User: The target is a phage gp6-like head-tail connector protein from Sphingobium: MAALVDLDEMKIQLRMLSGDFDAEINTWITTAHARIVRHIKATDEAIAEMSEIDRAALKVAEILAVKALFEGDKDAPMTGAVLTVLHDFRDPSMA

The starting minibinder is: SLLVMLLVKYVKRFKTEREVDEIADVMINVIRIQFKKDPKLLKKIIEFMERETKRRKKEIRDNQ

Where do they meet?

Reply: The binder's first helix lies against target I53, A56, A57 and V85, while its second covers target I12, V60, I63 and L64. Salt bridges to target D88 and R15 flank this largely hydrophobic site. All structures and binding outcomes here are computed, not measured.

User: What does F14->W do in the first round?

Reply: It gives a poorer predicted binder. In the binder's loop, phenylalanine touches target A81 and T84, but tryptophan keeps only T84. Binder K9 also loses its salt bridge to target D88, suggesting that the larger ring disturbs the neighboring helix.

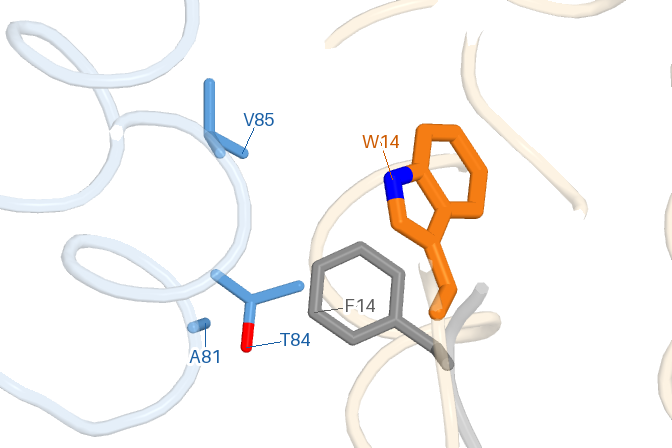
F14->W beside target A81, T84 and V85, with the old side chain gray, the new one orange and target residues blue. Here and below, any dashes link polar atoms that lie close in one sampled model; the text counts only contacts that most of the models share.

User: What about D25->T with N29->Q?

Reply: Predicted binding is weaker. In the binder's second helix, Q29 gains contact with target Q13, but T25 gives up the salt bridge to target R15. The lost charge may outweigh the added packing.

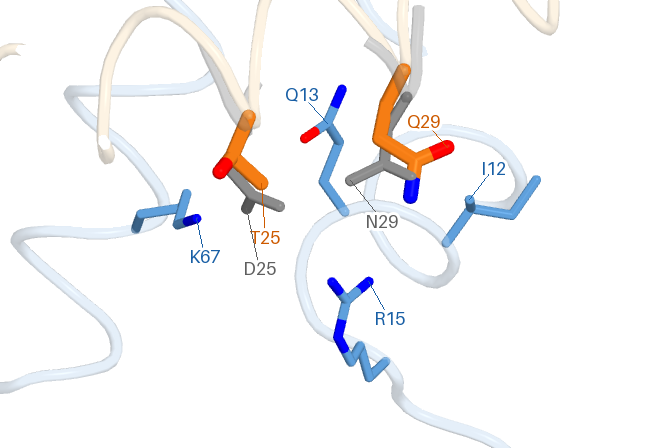
D25->T and N29->Q near target I12, Q13, R15 and K67.

User: And L6->I with K9->R?

Reply: The pair is predicted to destabilize the complex. Arginine preserves the bridge to target D88, whereas isoleucine keeps only A57 of the target's I53, A56 and A57 patch. Branching near the backbone may fit less well here.

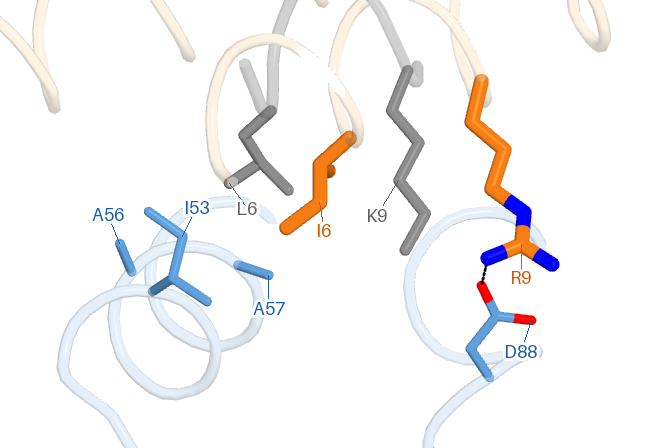
L6->I and K9->R with target I53, A56, A57 and D88.

User: How do D25->G and V30->K fare?

Reply: Predicted binding is far weaker. No reliable bound arrangement emerges, so the new contacts are unknown. Glycine removes the partner of target R15 and may loosen the helix, while lysine puts a charge near hydrophobic target I63.

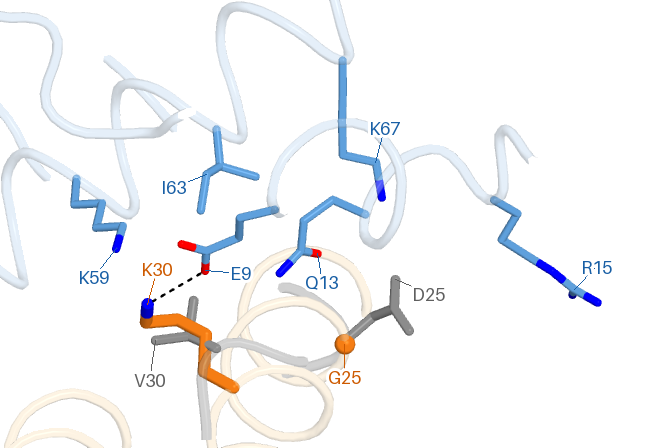
D25->G and V30->K among target E9, Q13, R15, K59, I63 and K67.

User: What happens with L6->M and F14->R?

Reply: This is a poorer predicted binder, so the starting design remains the current lead. Methionine retains target I53 but loses A56 and A57, and arginine retains target T84 but loses A81. Either loss of nonpolar contact could matter.

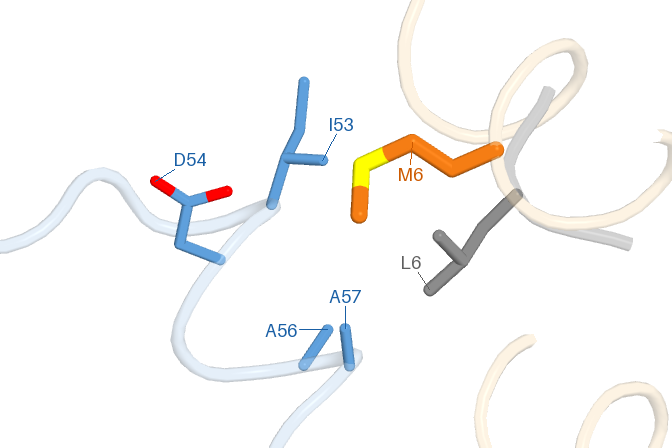
L6->M against target I53, D54, A56 and A57.

User: And N29->L alone?

Reply: Predicted binding is about the same, and the substitution is not kept. Asparagine only grazes target I12, Q13 and R15. Leucine rests more fully against Q13, with no evident benefit.

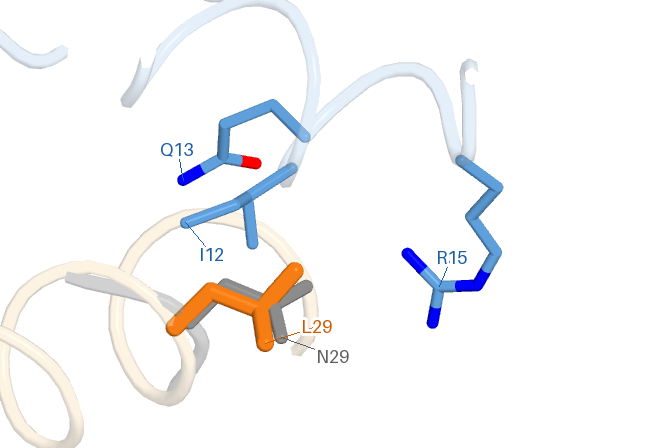
N29->L beside target I12, Q13 and R15.

User: What about Y10->S with N29->W?

Reply: Together they make a much poorer predicted binder, which cannot be placed on the target with confidence. Serine removes the ring that meets target V85, and tryptophan may crowd the area around target Q13. Their effects cannot be separated.

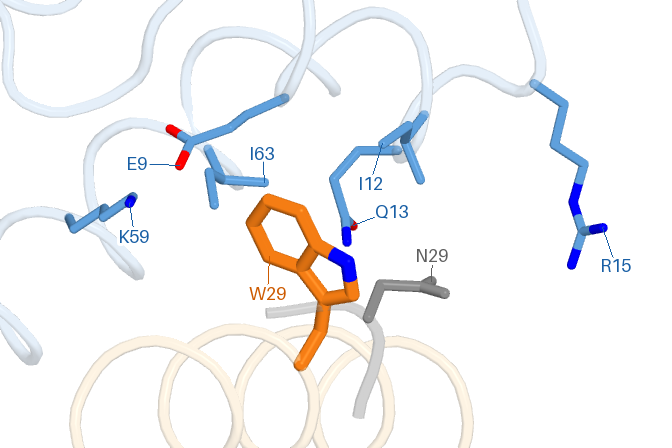
N29->W amid target E9, I12, Q13, R15, K59 and I63.

User: What does V30->Y do?

Reply: It is predicted to stabilize the complex, and this design becomes the current lead. Valine, in the binder's second helix, scarcely reaches target E9, Q13 and I63. Tyrosine lies against target K59 and V60, plausibly filling unused space. Binder D25 also gains a salt bridge to target K67.

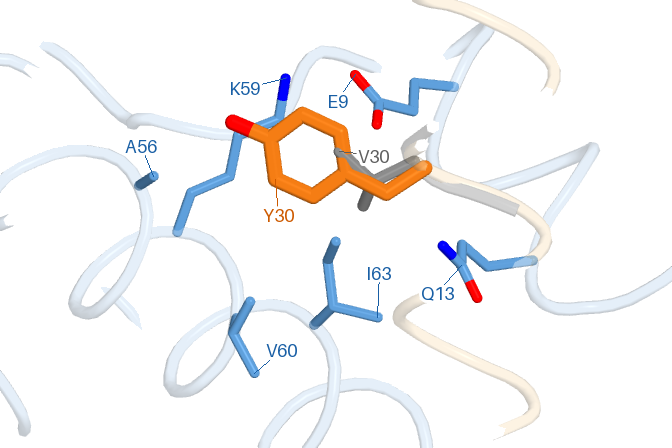
V30->Y with target E9, Q13, A56, K59, V60 and I63.

User: From there, what about Y10->L with Y30->L?

Reply: Predicted binding is much stronger, and both substitutions carry forward. Binder L10 keeps the tyrosine's contact with target V85, while binder L30 trades target K59 and V60 for I63. Binder N29 also settles against target I12. Leucines may fit these aliphatic surfaces better than bulky rings, though this round cannot divide the credit.

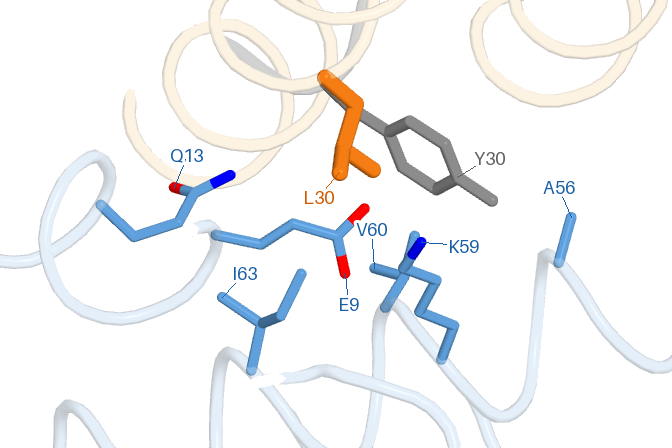
Y30->L near target A56, K59, V60 and I63.

User: What if L30->Y is made with binder L10 in place?

Reply: The result is a poorer predicted binder than the current lead. Tyrosine touches target A56, K59 and V60 but gives up I63. This isolates a preference for leucine at binder position 30, perhaps because fitting against target I63 matters more than broad contact.

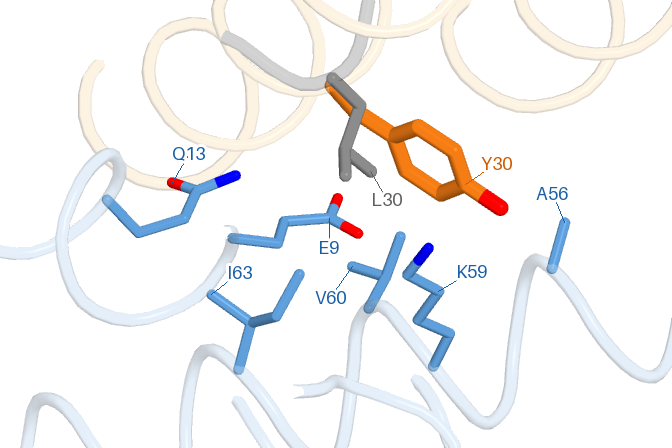
L30->Y near target A56, K59, V60 and I63.

User: How does L2->M compare?

Reply: Predicted binding is essentially unchanged, so leucine stays. Both side chains, at the start of the binder's first helix, meet target E52 and I53. Methionine's extra reach to target A56 brings no clear gain.

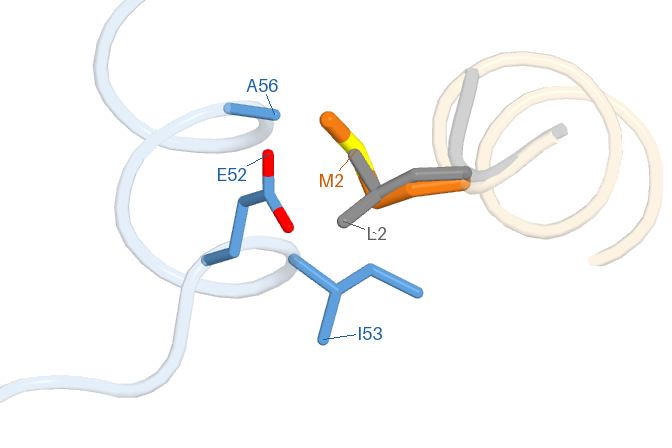
L2->M beside target E52, I53 and A56.

User: And L2->V with L6->I?

Reply: These are predicted to destabilize the complex. Valine preserves contact with target E52 and I53, and binder M27 gains target V60, but isoleucine loses target A57. Each replacement of binder L6 covers less of its patch, which suggests leucine fits best, although it is never changed alone.

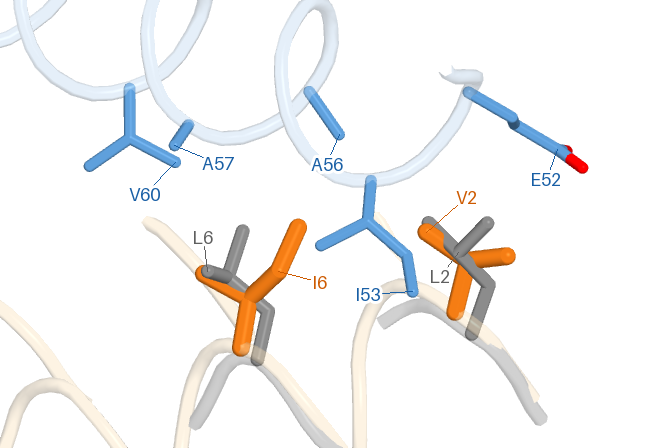
L2->V and L6->I with target E52, I53, A56, A57 and V60.

User: What comes of F14->A with I31->A?

Reply: This is a better predicted binder and becomes the current lead. Binder F14 touches target A81, T84 and V85, whereas alanine just brushes T84. Binder position 31 has no persistent target contact either way.

Elsewhere, binder E19 now meets target A81 and hydrogen-bonds to T84, and binder L10 reaches target V60. Binder E22 and N29 lose target L64 and I12, respectively. Smaller side chains may let the helices reseat, but neither substitution can be credited alone.

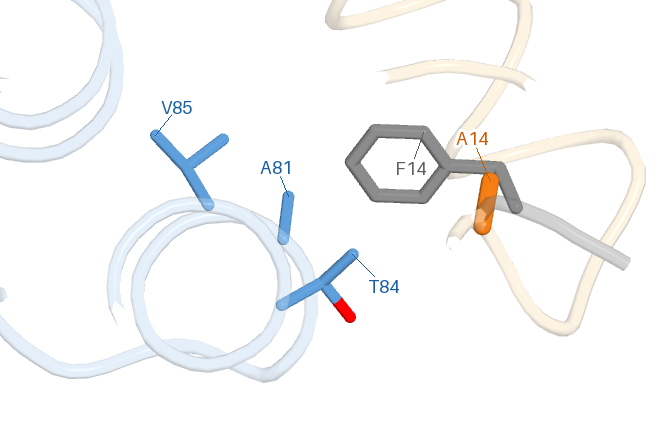
F14->A beside target A81, T84 and V85.

User: What does I33->V change?

Reply: It leaves predicted binding much as it is and is not adopted. Both side chains contact target E9 and I12 from the second helix, so isoleucine's extra carbon seems dispensable.

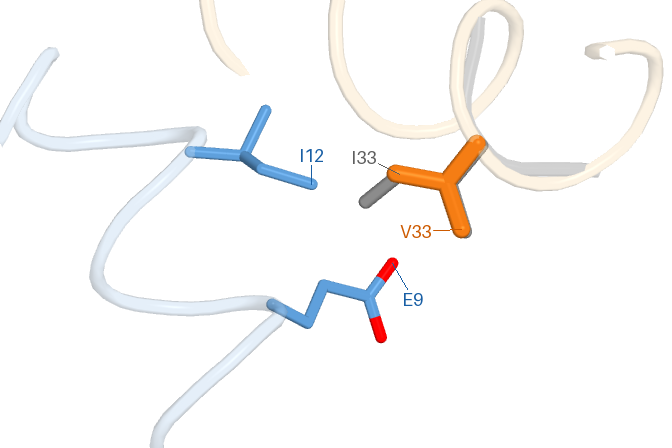
I33->V against target E9 and I12.

User: And K9->Y with L10->V?

Reply: Predicted binding is far weaker. Tyrosine replaces the salt bridge to target D88 with a hydrogen bond, and valine keeps target V85 but loses V60. Binder M27 picks up that V60 contact, apparently without making up for the lost charge, the shorter reach or both.

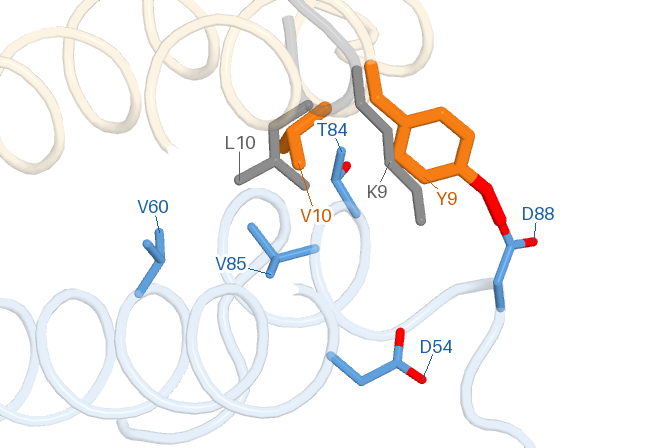
K9->Y and L10->V among target D54, V60, T84, V85 and D88.

User: How about M5->T?

Reply: It is a comparable predicted binder, and the current lead stands. Methionine and threonine both touch target I53 from the first helix, so this contact appears to tolerate a smaller, more polar residue.

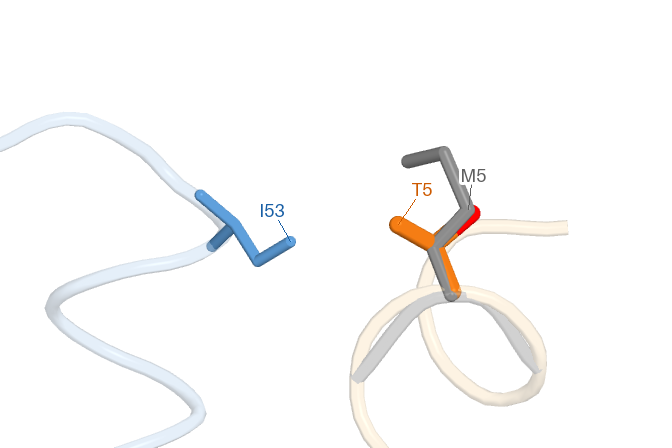
M5->T beside target I53.

User: Which design comes out best, and what does this target want?

Reply: The best design carries Y10->L, F14->A, V30->L and I31->A, and is a far better predicted binder than the start, with a confidently modelled interface: SLLVMLLVKLVKRAKTEREVDEIADVMINLARIQFKKDPKLLKKIIEFMERETKRRKKEIRDNQ

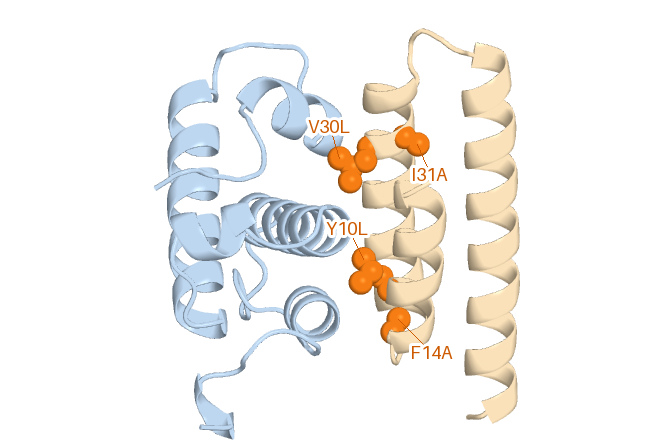
The whole final complex, with the target pale blue, the binder pale orange and side chains that differ from the start as orange spheres.

The predictions favor an aliphatic center: binder L6 against target I53, A56 and A57, binder L10 spanning target V60 and V85, and binder L30 against target I63. Of these, only position 30 is tested alone. Binder V26, never varied, adds contact with target V60, I63 and L64.

Around that center they favor complementary charges, with binder K9 and R13 facing target D88, and binder D25 pairing with target R15 and K67. Alanines at binder positions 14 and 31 are favored as a pair, while positions 2, 5, 29 and 33 tolerate some change.

The predictions argue against tryptophan at binder position 14 and against tyrosine in place of L30. On the less direct evidence of paired substitutions, they also disfavor replacing binder L6, shrinking position 10 below leucine, neutralizing K9 or D25, and placing tryptophan at 29 or lysine at 30.